Target, an ASCH domain-containing protein from Hymenobacter: MNSLDKVRSWVEMGKQIGKAVRCERGEQPAWLSVGIQKWEGTYKLYISEIREADMTAEKFIRNDLLSYASFEKLLDAYPGQTVPIEELAPLKGQRLFNPRFKDYLYE

Starting minibinder, 73 residues: RSDMTVEELIEELERLYAGTPESQSVNRARMMLDEVDELREDGSPPALRSAAQSEKALRPFAVAQLEKYEASQ

Folding the sequences together gives this model.
């Protein structure tokens, strides 16, 4: 668990932070992925949800990239019930989402 | 590939896709595998069942991604 000050510091530095969690969605498990990155002066929030059965086909329930004018506005909108923002951390590998291009994430 | 674990497949994908846009799917898979490891450490029967289920779903994804990389070379 990270402090909100630590999370803010990562975001203001332009680091991409995120977390994925497994959710039960009735009969099929799904994965909720949440990510944040400051990019070109805006604060990007990525939210995706995909059933395990649909992963190879990359068929998402939800695959959204949202933009906010400030970190505070992102915080106000942040869906914290499943993944508290303090659980987000810099990713070990490459990007969870591309903050520049939504078109790669739509289909 | 049948002789590689899911962990080994994802490690290879992380090396091959490093620095590319395609790494997005690979990084998601890594995050999922990390959660699978946490479920195994929990050790309860539901957690172990969930871990096995998720790993089973990750394997065909990882194989497909590796095949896509090889076809692009």
């Amino acid at each position: 668990m990270n402090s909100l000050d630590k999370v803010r510091s990562w975001v203001e530095m332009g680091k991409q932070i995120g977390k994925a969690v497994r959710c039960e969605r009735g009969e099929q498990p799904a994965w909720l992925s949440v990510g944040i990155q400051k990019w070109e002066g805006t604060y990007k929030l990525y939210i995706s949800e995909i059933r395990e059965a649909d992963m190879t086909a990359e068929k998402f329930i939800r695959n959204d990239l949202l933009s906010y004018a400030s970190f505070e506005k992102l915080l106000d909108a942040y869906p914290g019930q499943t993944v508290p923002i303090e659980e987000l951390a810099p990713l070990k590998g490459q990007r969870l989402f591309n903050p520049r291009f939504k078109d790669y994430l739509y289909e | 590939r049948s002789d590689m674990t899911v962990e080994e497949l994802i490690e290879e994908l992380e090396r091959l896709y490093a620095g590319t846009p395609e790494s997005q799917s690979v990084n998601r898979a890594r995050m999922m595998l990390d959660e699978v490891d946490e479920l195994r450490e929990d050790g309860s029967p539901p957690a172990l069942r969930s871990a096995a289920q998720s790993e089973k779903a990750l394997r065909p994804f990882a194989v497909a991604q590796l095949e896509k990389y090889e076809a692009s070379q």

The site spans the target's strand residues G18–R22 and W31, helix residues E52, M55 and T56, and loop residues including E58, F60 and L91–F97. Binder helices 2 and 3 lie against it. None of these binders has been made or assayed, so structures and binding effects alike are predictions.

Each design is compared with the parent sequence, the best so far. Swaps are always in the binder.

## Design 1: N27→T + M32→R

On helix 2, N27 rests against target Q94 and R95 and hydrogen-bonds to the R95 backbone, while M32 touches target W31 and M55. The variant is predicted to bind worse, and the parent stays. No reliable pose emerges. Arginine may suit that greasy patch poorly, but either swap could be responsible.

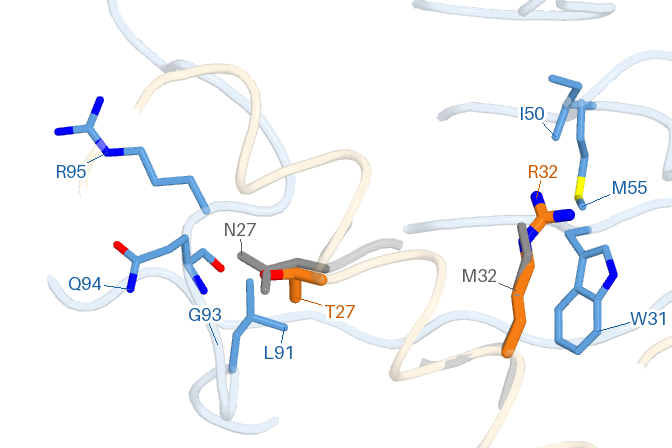
N27→T + M32→R overlaid on the parent's pose near target W31, M55, Q94 and R95, with old side chains gray, new ones orange and target residues blue. These views use one predicted model apiece and draw its polar contacts as dashes; some don't hold up in repeat predictions, and the text doesn't count them.

## Design 2: S50→D

S50, on helix 3, hydrogen-bonds to target R22. With aspartate there, the modelled interaction is about the same, and serine is kept. D50 forms a salt bridge with R22, which may simply trade one polar contact for another of similar worth.

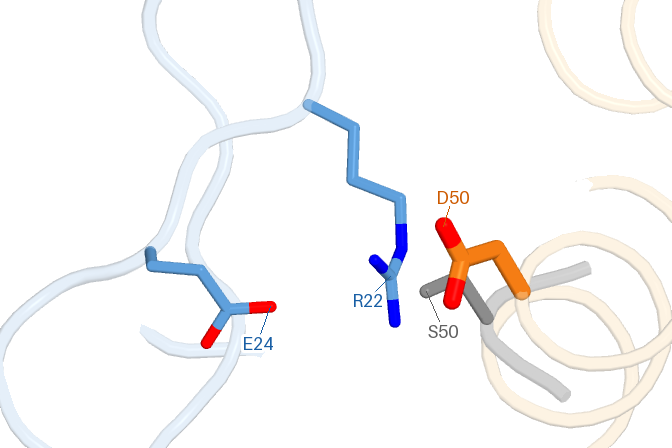
S50→D beside target R22 and E24.

## Design 3: N27→D + E35→L

N27 bonds to the target's R95 backbone, and E35, further along helix 2, lies against target W31. If both swaps are made, binding is expected to be poorer, so neither is kept. The pose is uncertain. Added charge at 27 or lost charge at 35 could be the cause.

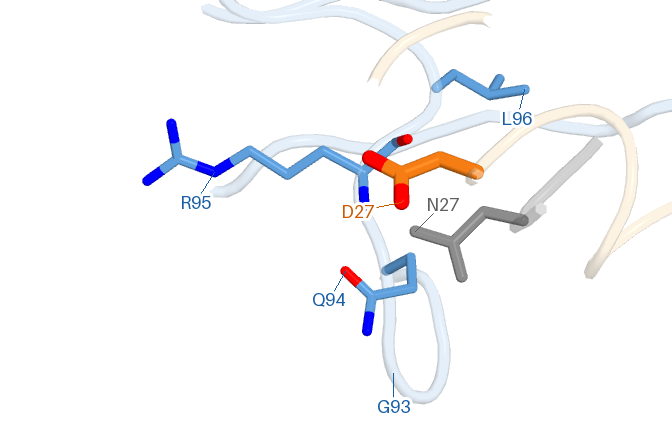
N27→D near target G93, Q94, R95 and L96.

## Design 4: N27→L + L58→V

N27 meets target Q94 and R95, and L58, on helix 3, touches target M55. The variant's affinity is estimated to be far below the parent's, and it is dropped. It has no dependable pose. Leucine may crowd the target loop or valine may fall short of M55, but the pair cannot separate these effects.

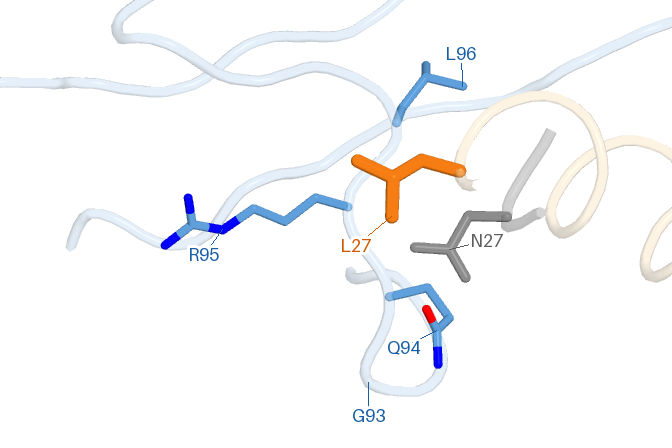
N27→L near target G93, Q94, R95 and L96.

## Design 5: M32→L + L39→V

M32 sits against target W31 and M55, while L39, also on helix 2, only grazes target R22. In the model, the pair appears to compromise binding severely, and the parent stands. No convincing pose is found. M32's fuller contact makes it the likelier cause, though this design does not isolate it.

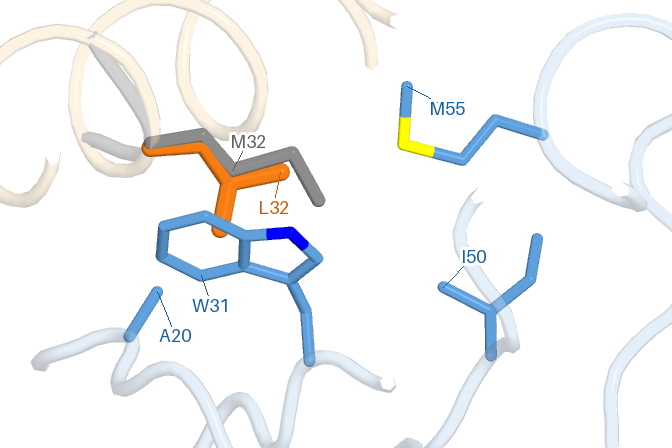
M32→L overlaid on the parent's pose among target A20, W31, I50 and M55.

## Design 6: M31→E

M31, on helix 2, nestles among target K19, A20, L91 and L96. When glutamate is introduced, predicted binding is greatly weakened, so methionine stays. The pose becomes unreliable, plausibly because burying a carboxylate beside two leucines is costly, even with a lysine nearby.

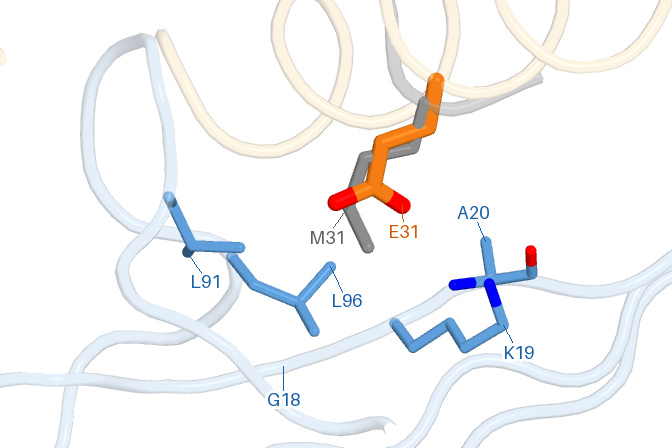
M31→E overlaid on the parent's pose among target G18, K19, A20, L91 and L96.

## Design 7: A18→E

A18 lies in a binder loop without steady target contact. The variant is predicted to bind about equally and is not carried forward. E18 just brushes target Q94, and the binder gains a bond from Q24 to the target's N98 backbone while losing Q53's contact with target P29. The glutamate seems too peripheral to matter much.

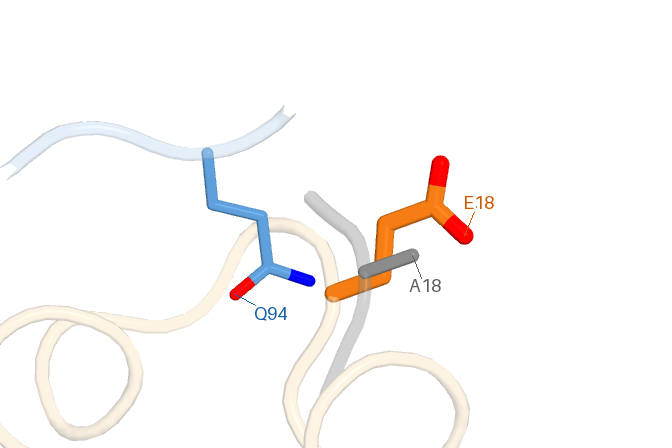
A18→E beside target Q94.

## Design 8: F61→E

F61, on helix 3, covers target M55 and T56, and its backbone hydrogen-bonds to T56. Due to this swap, the computed interaction is badly undermined, and F61 is retained. The variant has no trustworthy pose. Glutamate probably removes useful nonpolar cover and brings negative charge to an already acidic stretch.

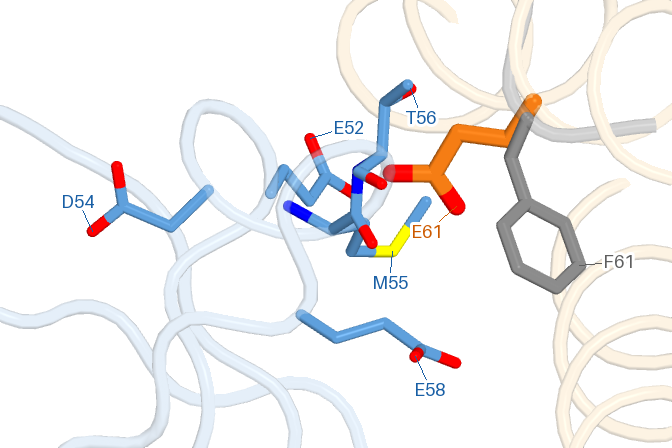
F61→E overlaid on the parent's pose near target E52, D54, M55, T56 and E58.

## Design 9: S50→Y

Serine's contact here is its hydrogen bond to target R22. With tyrosine, binding is expected to be poorer, and the parent is unchanged. The placement is unresolved, but since aspartate is tolerated, the ring's bulk is a plausible problem.

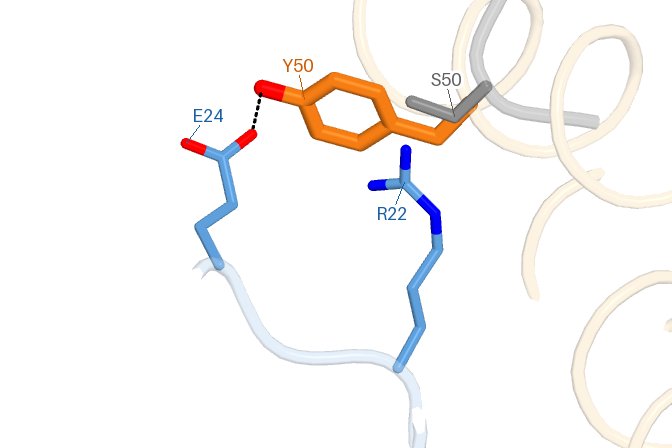
S50→Y beside target R22 and E24.

## Design 10: S54→A

S54, on helix 3, hydrogen-bonds to target R22 and E52. The variant's affinity is estimated to be higher, and it becomes the parent sequence. A54 settles against target W31. On helix 2, M31 now reaches target G18, E35 reaches target V21, and E38 forms a salt bridge with target K19, although binder Q53 leaves target P29. A small, helix-favoring nonpolar residue beside the tryptophan seems worth more than serine's two bonds.

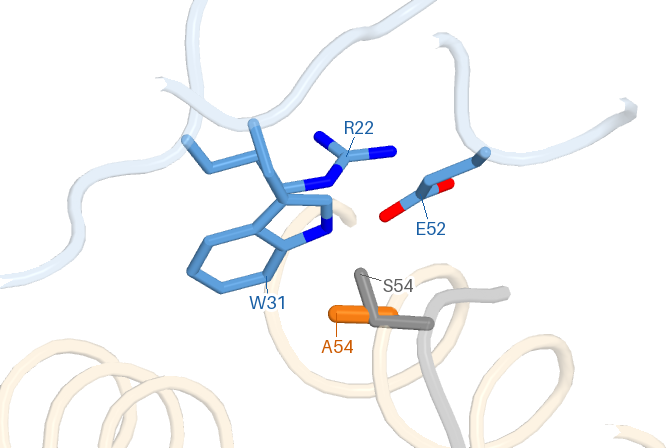
S54→A among target R22, W31 and E52.

## Design 11: E38→F + Q53→D

E38 pairs with target K19, and Q53, on helix 3, hydrogen-bonds to target R22. The swaps appear to compromise predicted binding heavily and are discarded. No firm pose results. Phenylalanine cannot form the salt bridge, and aspartate may be too short for R22; either could contribute.

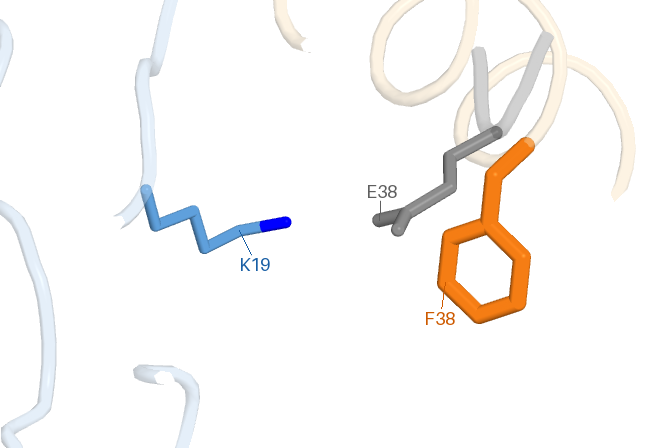
E38→F overlaid on the parent's pose beside target K19.

## Design 12: S50→T + Q53→N

In this parent, S50 hydrogen-bonds to target R22 and E24, and Q53 also bonds to R22. When both swaps are introduced, modelled binding is weakened, so the parent stays. T50 and N53 only skim R22. Binder L58 loses target M55, and binder F61 loses its backbone bond to target T56. Together, these conservative swaps may loosen the seating of helix 3.

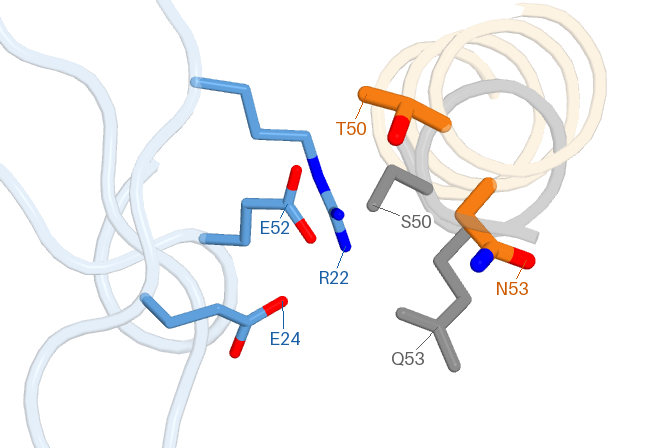
S50→T + Q53→N near target R22, E24 and E52.

## Design 13: M32→V

M32, which contacts target W31 and M55, is here changed alone. The variant is predicted to bind much worse and is set aside. It yields no reliable pose. With the arginine and leucine designs, this suggests that the patch needs methionine's long, flexible, unbranched nonpolar chain.

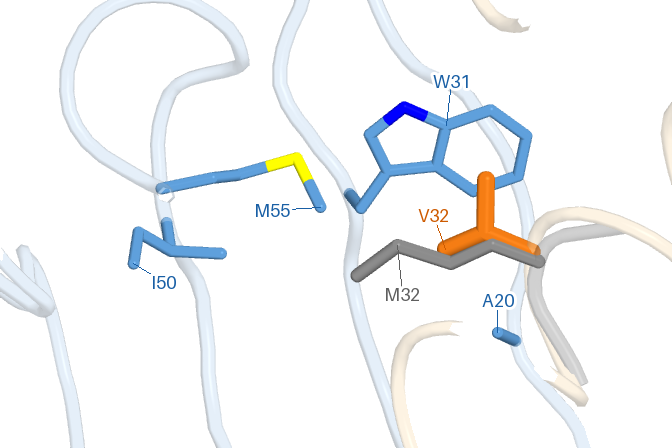
M32→V among target A20, W31, I50 and M55.

## Design 14: P21→E + E35→Y

P21, in a binder loop, has no steady target contact. E35 forms a salt bridge with target K19 and touches target V21 and W31. Due to the pair, the predicted interaction is reinforced, and both swaps enter the parent. Y35 spreads across target A20, V21, R22 and W31, while E21 makes no lasting contact. Binder Q24 and S50 lose packing against target L96 and R22, respectively. The ring's broad cover is the likelier benefit, but replacing proline could also help the loop.

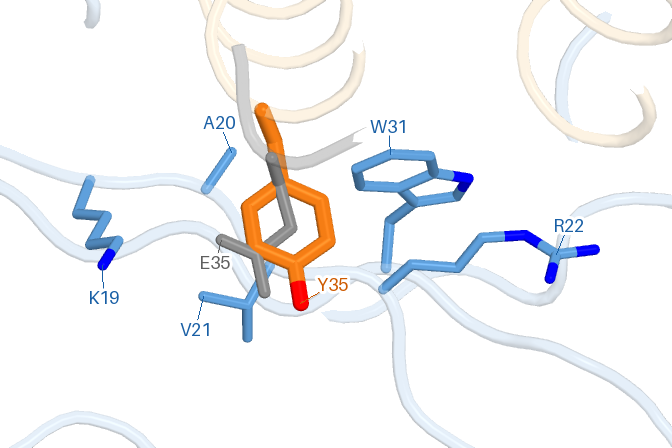
E35→Y against target K19, A20, V21, R22 and W31.

## Design 15: K68→Y

K68, late in helix 3, has no steady contact in this parent. If it becomes tyrosine, binding is expected to be comparable, and lysine is kept. Y68 also stays clear of the target, which may explain the indifference, though binder E21 gains a hydrogen bond to target N98.

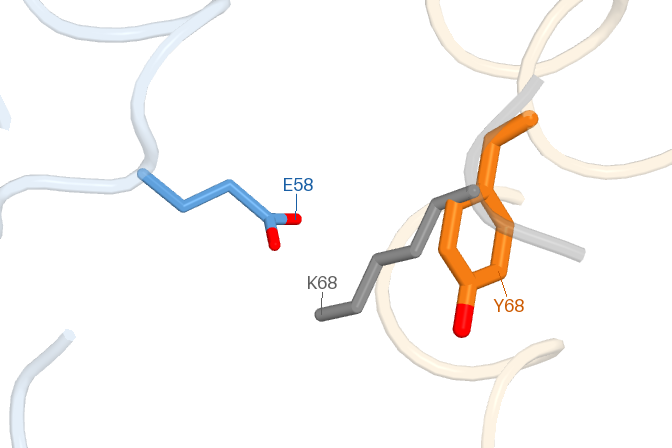
K68→Y near target E58.

## Design 16: L58→V

L58, resting on target M55, is now changed alone. The variant's affinity is estimated to be lower, so leucine remains. V58 apparently cannot reach M55, and binder S50 loses its bond to target R22. New contacts from binder A64 to target T56 and binder K68 to target E58 do not seem to compensate. This swap may account for part of the loss in design 4.

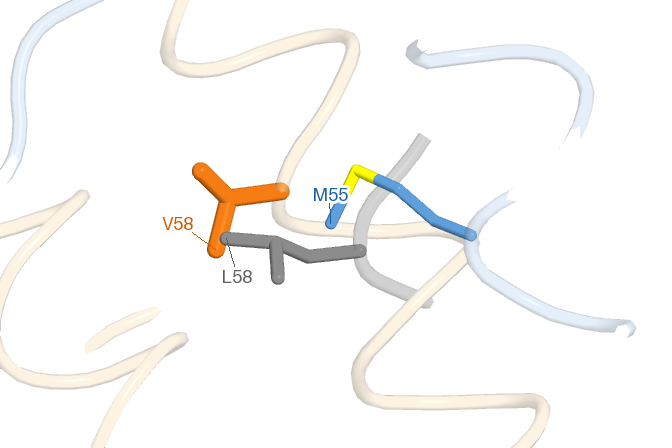
L58→V near target M55.

## Design 17: N27→A

N27 touches target R95 and bonds to its backbone. Alanine appears to boost computed binding and joins the parent. A27 fits against target Q94 and L96. Binder Y17 gains a backbone hydrogen bond to target Q94, and binder E22 and Q24 meet target N98 and L96, respectively, though binder L58 slips off target M55. The asparagine's bond is evidently dispensable. Small size may let the binder approach this loop more closely, which threonine, aspartate and leucine might not allow.

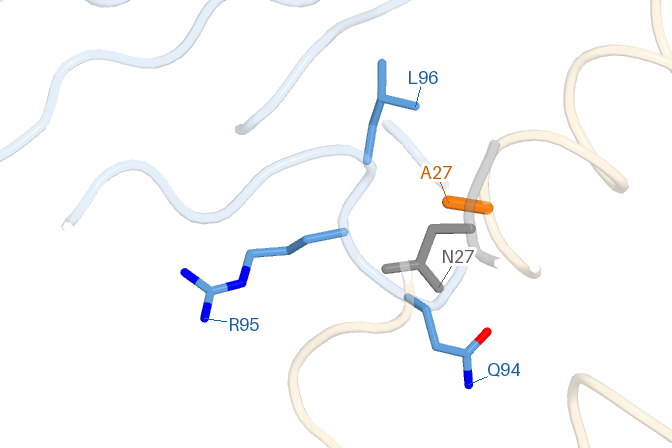
N27→A against target Q94, R95 and L96.

## Design 18: S23→G

S23, in the loop before helix 2, leans on target Q94. When glycine is introduced, predicted binding is improved, and the swap is kept. G23 only grazes target Q94 and R95, while binder L58 regains target M55. Binder E22 leaves target N98, and binder Q24 loses hydrogen bonds to target Y46 and the L96 backbone. These contacts do not clearly explain the gain; glycine may ease the loop's backbone geometry.

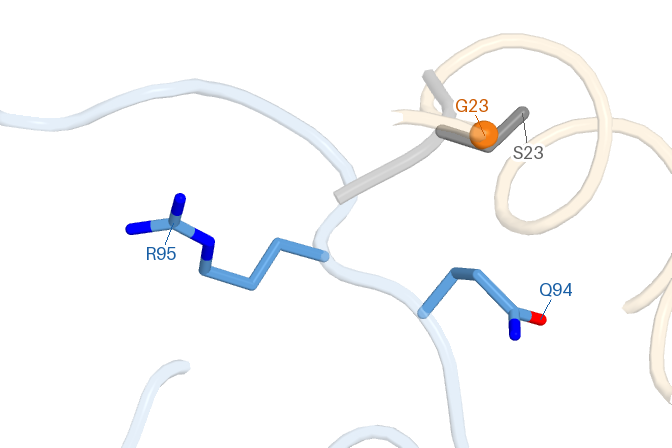
S23→G beside target Q94 and R95.

## What the predictions favor

Design 18 is the best overall, carrying P21→E + S23→G + N27→A + E35→Y + S54→A. It is predicted to bind far better than the start, with a confidently modelled interface.

Final sequence: RSDMTVEELIEELERLYAGTEEGQSVARARMMLDYVDELREDGSPPALRSAAQAEKALRPFAVAQLEKYEASQ

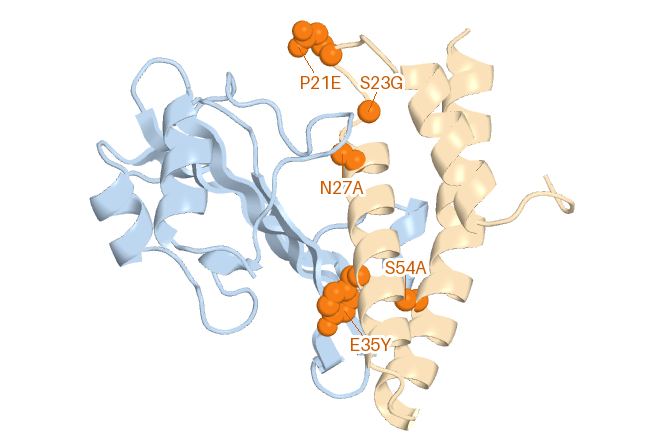
The final complex, with the target pale blue, the binder pale orange and side chains that differ from the start as orange spheres.

The predictions favor a nonpolar core: binder M31 against target A20, L91 and L96, M32 against target W31 and M55, and L58 and F61 over target M55. They also favor small residues at close approaches, with A54 at target W31 and G23 and A27 by the target's Q94 loop. Y35 covers the target's A20–R22 strand, although its benefit is seen only together with E21.

Polar contacts surround this core. Binder E38 pairs with target K19, Q53 with target R22, R28 with target Y46, and S25, Q65 and K68 with target E58, though their individual worth is unresolved.

The predictions disfavor glutamate at binder positions 31 and 61, valine at 32 and 58, and a bulky ring at 50. They also caution against protecting every hydrogen bond, since alanine does better than the bonding residues at both 27 and 54.